The target is phosphoenolpyruvate--glycerone phosphotransferase from Eubacteriales, or possibly one domain of it.

Target sequence: MISILIVSHSKALAEGAVEVAKQMADERLPIKAVGGLDDGSIGTDAVRIMEGLYSVYTEEGVLVFVDLGSSVLSTQMAMDLLGDEKMKSNIHIVNAPIVEGSIVAALQASIEDPIESIIEEAENAWKMNKL

Starting minibinder sequence: QSLQEIEDLRKYKMLKRQLIALIIRVVPSKVDIPGAKDLDKVERQMKEFLRKVNEVMEKAKTLPQDYRENLQKLKDYFMLQLRKGEAKLAERRS

The predicted pose of the binder on its target:
């Protein structure tokens, strides 16, 4: 089973996205939130992201969802900090809306879809009709 | 042959996205039930989502078996969420 890490400049945003995604998920699916700085302010911390990656890591793959492009940079730094090319190769930053993408990914992971299909559908989640 | 494979894949992806969207709509209904003011409306919406799921499965009958089996997994997951919503409706009404 793959796992999901949700990274945001806001701890509360990342935690809220996880809460919603867990409604779609098998209870065994690893989903974790990372966000904010130690003083509670808005920001991203590559060390905290690296710790999050370790906590959910599986060789089947980790899908990372982000709020903004600067979270991508912090996540890439976190992946470098792992110091393990095998782990890094199994971590995928998904270019998807943080909420819609992680919901779709959690649902598909719960029915054990192939990771390539999960990434594709998450990337297309912005097209989902809400009306 | 290759054209049929392309057409089947496109149809499968379209139907899969429709099922995913319906699952996402039925899950919030079960979460919203504790605070809902019109339980009959919520129940009618959930039944309409089920009708749409069945329409998707009817359209899927022309697809290769592997695609049909994967769409069935999504329908099974929809039914699980629908059952949870029905249980919450019954709880609110008791």
């Amino acid at each position: 089973m793959i796992s999901i890490l949700i990274v945001s400049h806001s701890k509360a945003l990342a935690e809220g996205a996880v809460e919603v995604a867990k409604q779609m998920a098998d209870e065994r699916l690893p989903i974790k939130a990372v966000g904010g700085l130690d003083d509670g302010s808005i920001g991203t911390d590559a060390v905290r992201i690296m710790e999050g990656l370790y906590s959910v890591y599986t060789e089947e793959g980790v899908l990372v969802f982000v709020d903004l492009g600067s979270s991508v940079l912090s996540t890439q730094m976190a992946m470098d900090l792992l110091g393990d090319e095998k782990m890094k190769s199994n971590i995928h930053i998904v270019n998807a809306p943080i909420v819609e993408g992680s919901i779709v990914a959690a649902l598909q992971a719960s029915i054990e879809d192939p990771i390539e299909s999960i990434i594709e559908e998450a990337e297309n989640a912005w097209k989902m009709n809400k009306l | 042959q290759s054209l049929q494979e392309i057409e089947d894949l496109r149809k499968y992806k379209m139907l899969k996205r429709q099922l995913i969207a319906l699952i996402i709509r039925v899950v919030p209904s079960k979460v919203d039930i504790p605070g809902a003011k019109d339980l009959d409306k919520v129940e009618r919406q959930m039944k309409e989502f089920l009708r749409k799921v069945n329409e998707v499965m009817e359209k899927a009958k022309t697809l290769p078996q592997d695609y049909r089996e994967n769409l069935q997994k999504l329908k099974d997951y929809f039914m699980l969420q629908l059952r949870k919503g029905e249980a919450k409706l019954a709880e609110r009404r008791s």

Every structure and outcome here is a computed prediction, and none has been tested by experiment.

## Step 1: I24F

What is the predicted effect of I24F on binding? Negative. In the starting design, our baseline, the binder's Ile24 sits on helix 1 against the target's Met24, Ile103 and Met128. With phenylalanine there, the binder cannot be placed reliably. A rigid ring probably fits this greasy patch less well than a compact, branched chain.

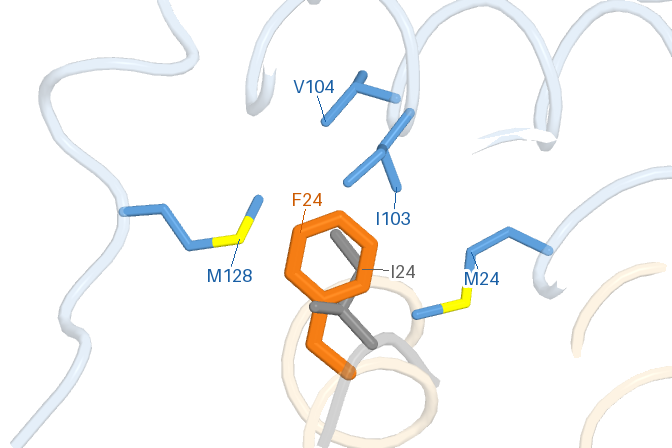
I24F, with the old side chain gray, the new one orange, and the target's Met24, Ile103, Val104 and Met128 blue. The close-ups each come from a single predicted structure, whose polar contacts are dashed; the text goes by what most predictions agree on, which may be fewer bonds.

## Step 2: I24R

In the model, does I24R tighten or loosen the complex? It loosens it greatly. Again the binder's position becomes uncertain, so there are no new contacts to interpret. Arginine is long and charged, and the nonpolar target residues around isoleucine would offer that charge no partner. Both swaps suggest that this site selects for shape as well as hydrophobicity.

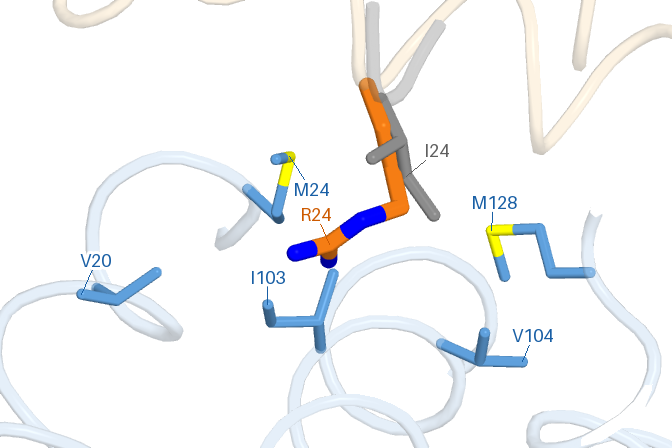
I24R laid onto the earlier design's pose, beside the target's Val20, Met24, Ile103, Val104 and Met128.

## Step 3: K30Y

Does K30Y improve predicted binding, or is it a liability? Neither; it's about neutral, and the baseline stays. Lys30, on the binder's helix 1, has no lasting contact with the target, and tyrosine only grazes the target's Gln23. The ring presumably buries too little surface to matter.

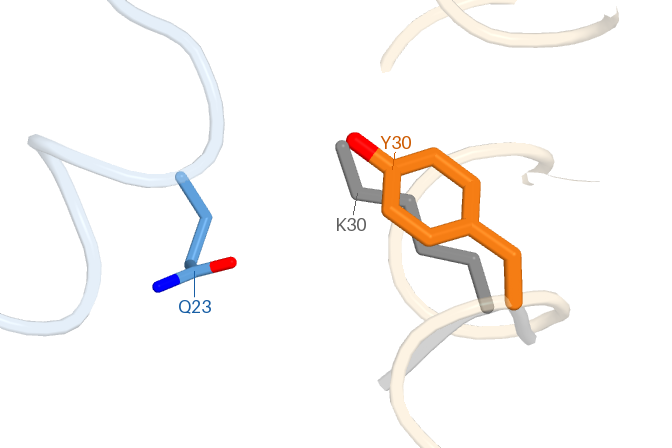
K30Y beside the target's Gln23.

## Step 4: R17V

Briefly, what does R17V do to modelled binding? It impairs it. Arg17, on the binder's helix 1, lies against the target's Glu121 and forms a salt bridge with it. Valine has neither the reach nor the charge to do that, and the variant settles into no dependable position. Losing the charge pairing is a likely cause.

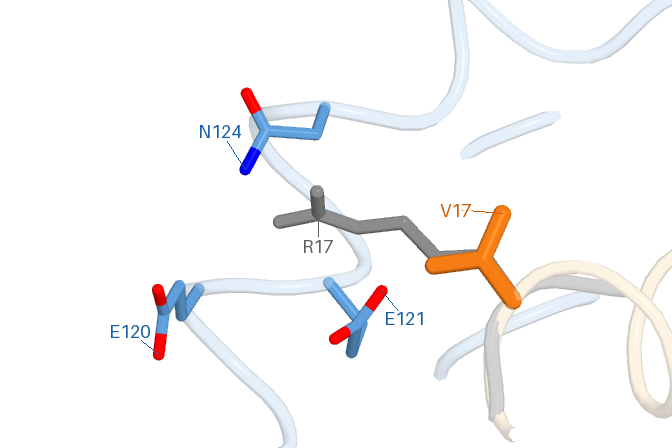
R17V with the target's Glu120, Glu121 and Asn124.

## Step 5: P28F

Should we expect the P28F variant to bind worse than the baseline? No, it is predicted to bind far better, and it becomes the new baseline. Pro28, on the binder's helix 1, only brushes the target's Met24. Phenylalanine rests against both Val20 and Met24 of the target, while the binder's Tyr77 gains contact with the target's Ser110.

Covering that hydrophobic surface probably helps. So may removing a proline, which lacks the backbone hydrogen-bond donor a helix uses. This swap cannot separate the two effects.

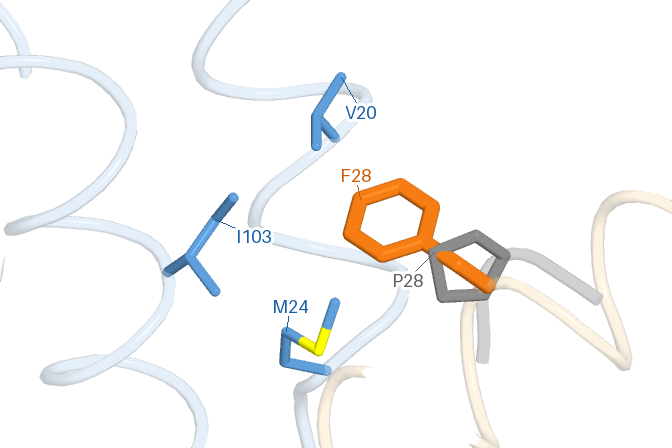
P28F with the target's Val20, Met24 and Ile103.

## Step 6: F28W

Does F28W favour predicted binding or disfavour it? Neither, it seems, so Phe28 stays. Tryptophan keeps the contacts with the target's Val20 and Met24 and extends to its Gln23. The site apparently accepts either aromatic side chain, but phenylalanine may already cover the useful surface.

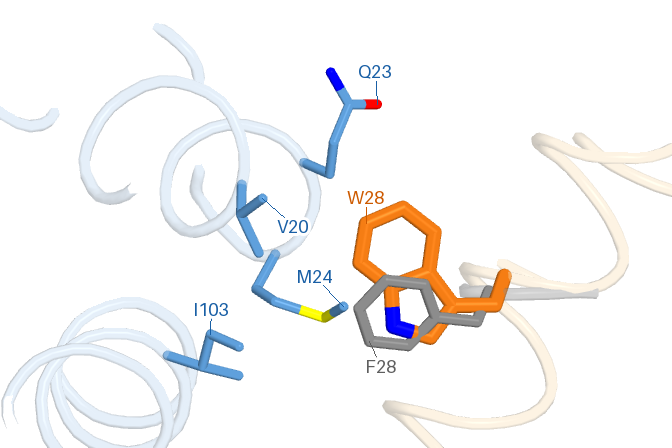
F28W with the target's Val20, Gln23, Met24 and Ile103.

## Step 7: I20V

What is the effect of I20V on computed binding? Negative. In the baseline, Ile20 on the binder's helix 1 presses against the target's Gln108. Valine, one carbon smaller, makes only glancing contact with Leu107 and Gln108. The chemistry is nearly the same, so the likely problem is reach.

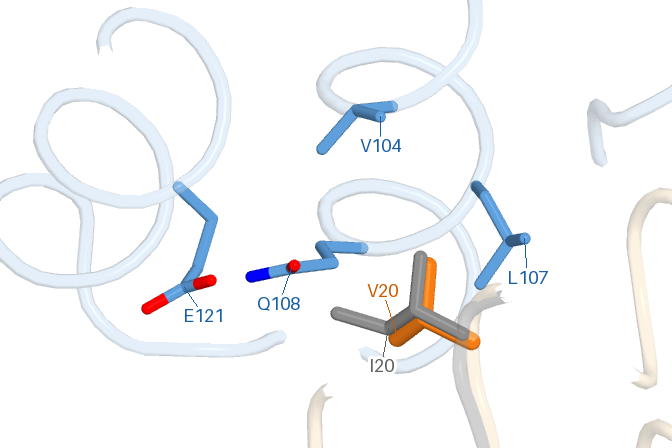
I20V with the target's Val104, Leu107, Gln108 and Glu121.

## Step 8: R25P

Does R25P make the modelled complex tighter or looser? Much looser. Arg25, on the binder's helix 1, hydrogen-bonds to the backbone of Asn129 in a target loop, whereas proline holds no stable contact. The binder's Val31 and Tyr77 also lose touch with the target's Gln23 and Ser110, respectively.

New contacts appear, including a hydrogen bond from the binder's Lys16 to the target's Gln108, but they do not compensate. Proline probably both removes an anchor and distorts the helix.

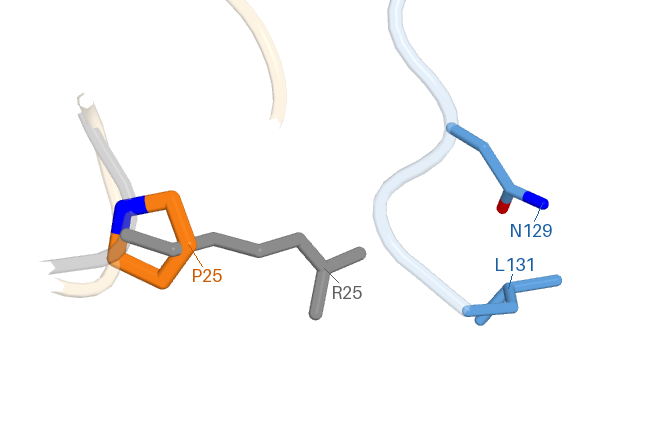
R25P with the target's Asn129 and Leu131.

## Step 9: Y77M

Is Y77M predicted to be an improvement or a liability? A liability. Tyr77, on the binder's helix 3, hydrogen-bonds to the backbone of the target's Met24 and leans on its Ser110 and Ile111. Methionine keeps Ile111 and reaches Leu107, but gives up the hydrogen bond and Ser110. The site seems to reward tyrosine's combination of a broad ring and a polar tip.

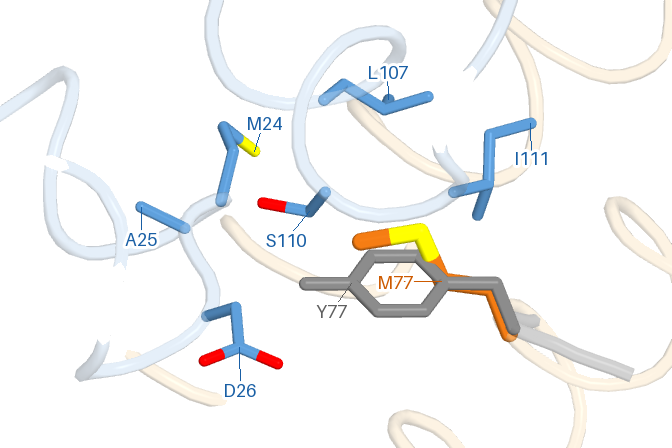
Y77M with the target's Met24, Ala25, Asp26, Leu107, Ser110 and Ile111.

## Step 10: R17M

In brief, how does R17M affect predicted binding? It impairs it. In the present baseline, the binder's Arg17 forms salt bridges with the target's Glu120 and Glu121. Methionine lies instead against the target's Asn124, Lys127 and Met128, and nearby packing shifts, with the binder's Ile20 leaving the target's Gln108. Since short valine and long methionine both fare worse, positive charge is probably what counts here.

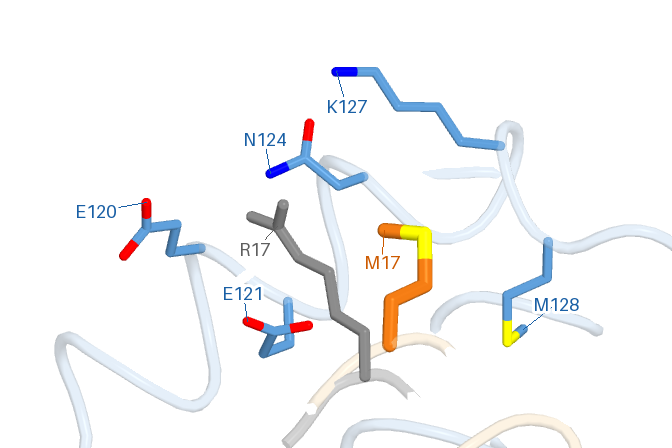
R17M with the target's Glu120, Glu121, Asn124, Lys127 and Met128.

## Step 11: A21Q

Would we expect the A21Q variant to bind worse than the baseline? No, about the same, and the swap is not kept. Ala21, on the binder's helix 1, makes no consistent contact, while glutamine reaches Met128 in a target loop. A polar amide may gain little from resting on a nonpolar side chain.

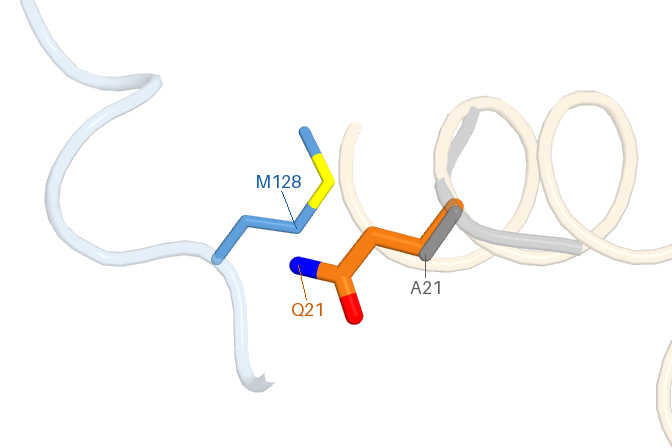
A21Q beside the target's Met128.

## Step 12: L74M

Does the model favour L74M or disfavour it? Neither, apparently, and Leu74 remains. On the binder's helix 3, leucine and methionine both sit against the target's Ile111. The binder's Ile20 also picks up the target's Glu121, to no clear benefit. Hydrophobic chains of similar size seem interchangeable here.

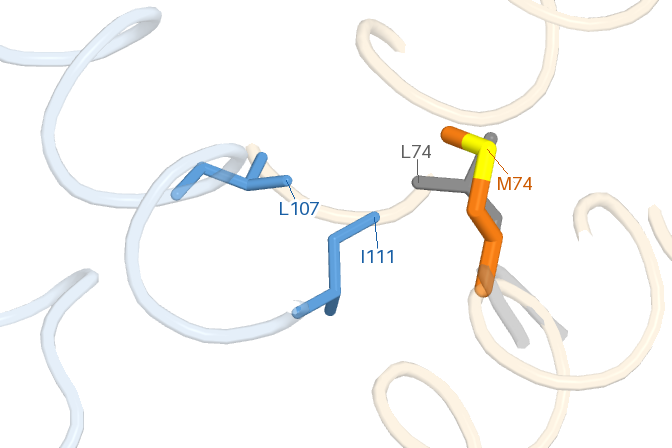
L74M with the target's Leu107 and Ile111.

## Step 13: I23W

How would we sum up the predicted effect of I23W on binding? Strongly negative. Ile23, on the binder's helix 1, meets the target's Leu107. Tryptophan keeps that contact and adds the target's Met24, and the binder's Lys16 gains a hydrogen bond to the target's Gln108. However, the binder's Val31 leaves the target's Gln23. The bulky ring may force the helix to sit differently, so added contacts need not mean a better fit.

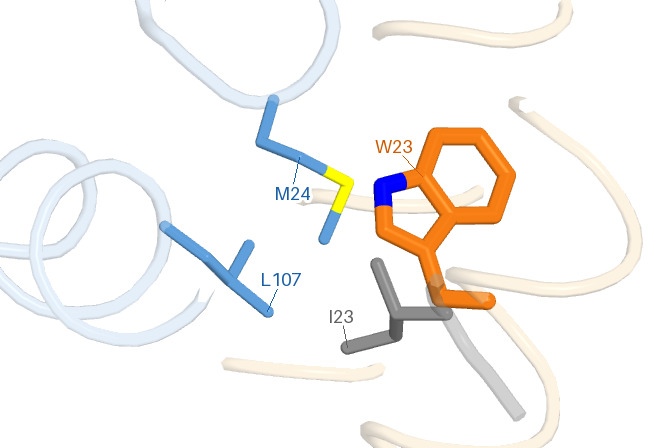
I23W with the target's Met24 and Leu107.

## Step 14: E91A

Does E91A tighten or loosen the computed complex? It loosens it. Neither glutamate nor alanine at this position on the binder's helix 3 keeps any contact with the target, so the contacts do not explain the result. An effect on the binder's own fold or overall charge is possible.

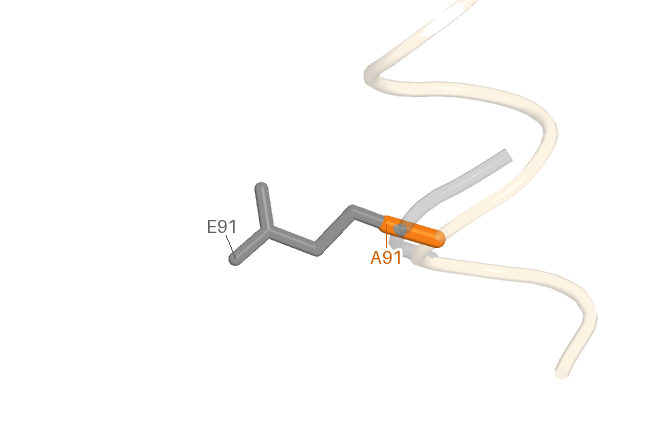
E91A, with no target residue close enough to be drawn.

## Step 15: K73Y

Does K73Y help modelled binding, or is it a liability? It's a liability. Lys73, on the binder's helix 3, forms a salt bridge with Asp113 in a target loop, and tyrosine trades that for packing against the target's Ile111. The binder's Arg17 also loses its bridge to the target's Glu120 and comes near the like charge of Lys127, while Tyr77 slips off the target's Ser110. The ring seems a poor return for the disrupted charge pairs.

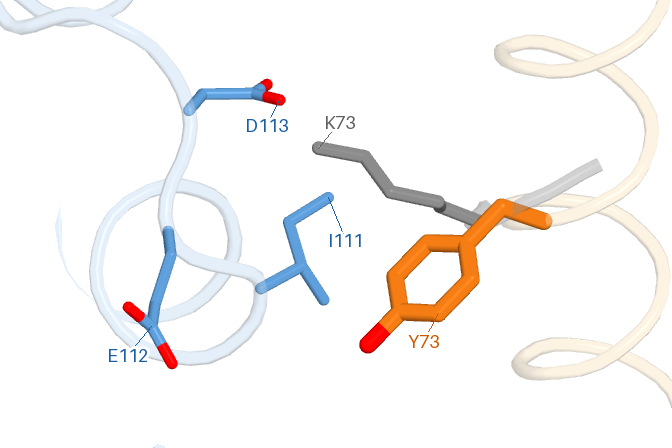
K73Y with the target's Ile111, Glu112 and Asp113.

## Step 16: I23P

Briefly, what does I23P mean for predicted binding? It impairs it severely. Proline keeps isoleucine's contact with the target's Leu107 and adds Met24, and the binder's Tyr77 gains contacts, including a hydrogen bond to the backbone of the target's Asp26. But the binder's Ile24, already sensitive to change, loses the target's Met24. Proline probably bends helix 1 in the middle of its binding face.

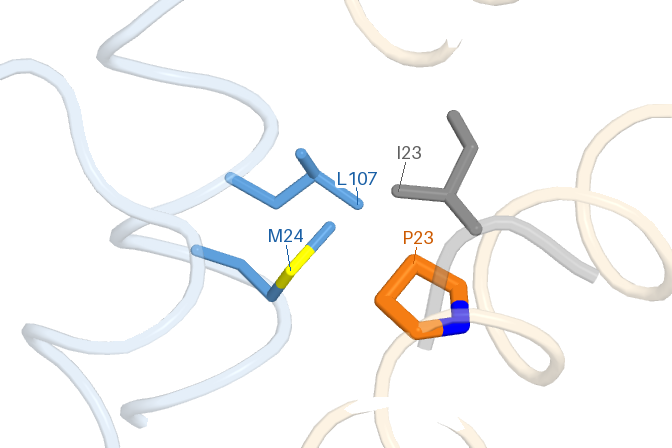
I23P with the target's Met24 and Leu107.

## Step 17: I23T

Should the I23T variant be expected to bind worse than the baseline? No, the model has it binding better, and it becomes the new baseline. Threonine touches the target's Leu107 just as isoleucine does, and the binder's Ile20 gains the target's Glu121. That contact also appears with L74M without benefit, so the contacts do not fully explain the gain. Threonine may let the helix settle closer, being small without tryptophan's crowding or proline's backbone constraint.

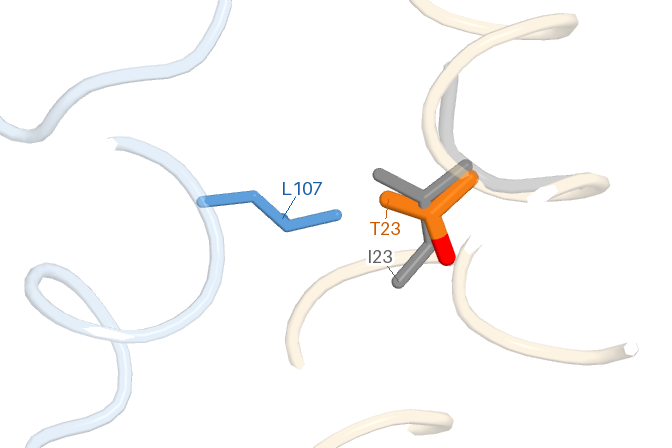
I23T beside the target's Leu107.

## What the target wants

The best design overall is P28F+I23T, which has a confidently modelled interface and is predicted to bind far better than the start.

Final sequence: QSLQEIEDLRKYKMLKRQLIALTIRVVFSKVDIPGAKDLDKVERQMKEFLRKVNEVMEKAKTLPQDYRENLQKLKDYFMLQLRKGEAKLAERRS

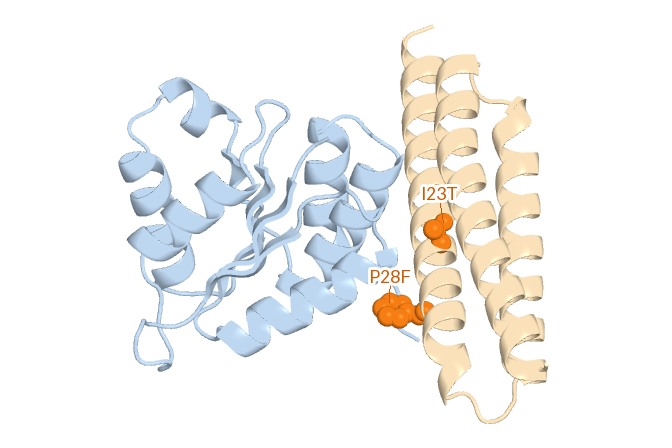
The whole final complex, with the target pale blue, the binder pale orange, and the side chains that differ from the start as orange spheres.

The predictions favour a closely fitted hydrophobic face on the binder's helix 1. Ile20 needs its full length and finally touches the target's Val104, Leu107, Gln108 and Glu121. Ile24 suits the patch formed by the target's Met24, Ile103, Leu107 and Met128. Position 28 prefers an aromatic ring over the target's Val20 and Met24, and position 23 does best with a small threonine against Leu107. The binder's Val27 and Val31, both untested, extend this face over the target's Gln23.

Around that core, the predictions favour positive charges and hydrogen bonds to the target's backbone. The binder's Arg17 pairs with the target's Glu120 and Glu121, Lys73 pairs with Asp113, and Arg25 bonds to Asn129. The binder's Lys13 and Lys16 also bridge to Glu120 and Asp113, respectively, though neither is varied. On helix 3, position 77 prefers tyrosine, while position 74 accepts leucine or methionine against the target's Ile111.

The predictions argue against proline in the binding stretch of helix 1, bulky side chains at binder positions 23 and 24, and trading salt bridges for nonpolar contacts. They also favour keeping the binder's Glu91, for reasons the interface does not reveal. Extra reach at binder positions 21 and 30 brings no evident gain.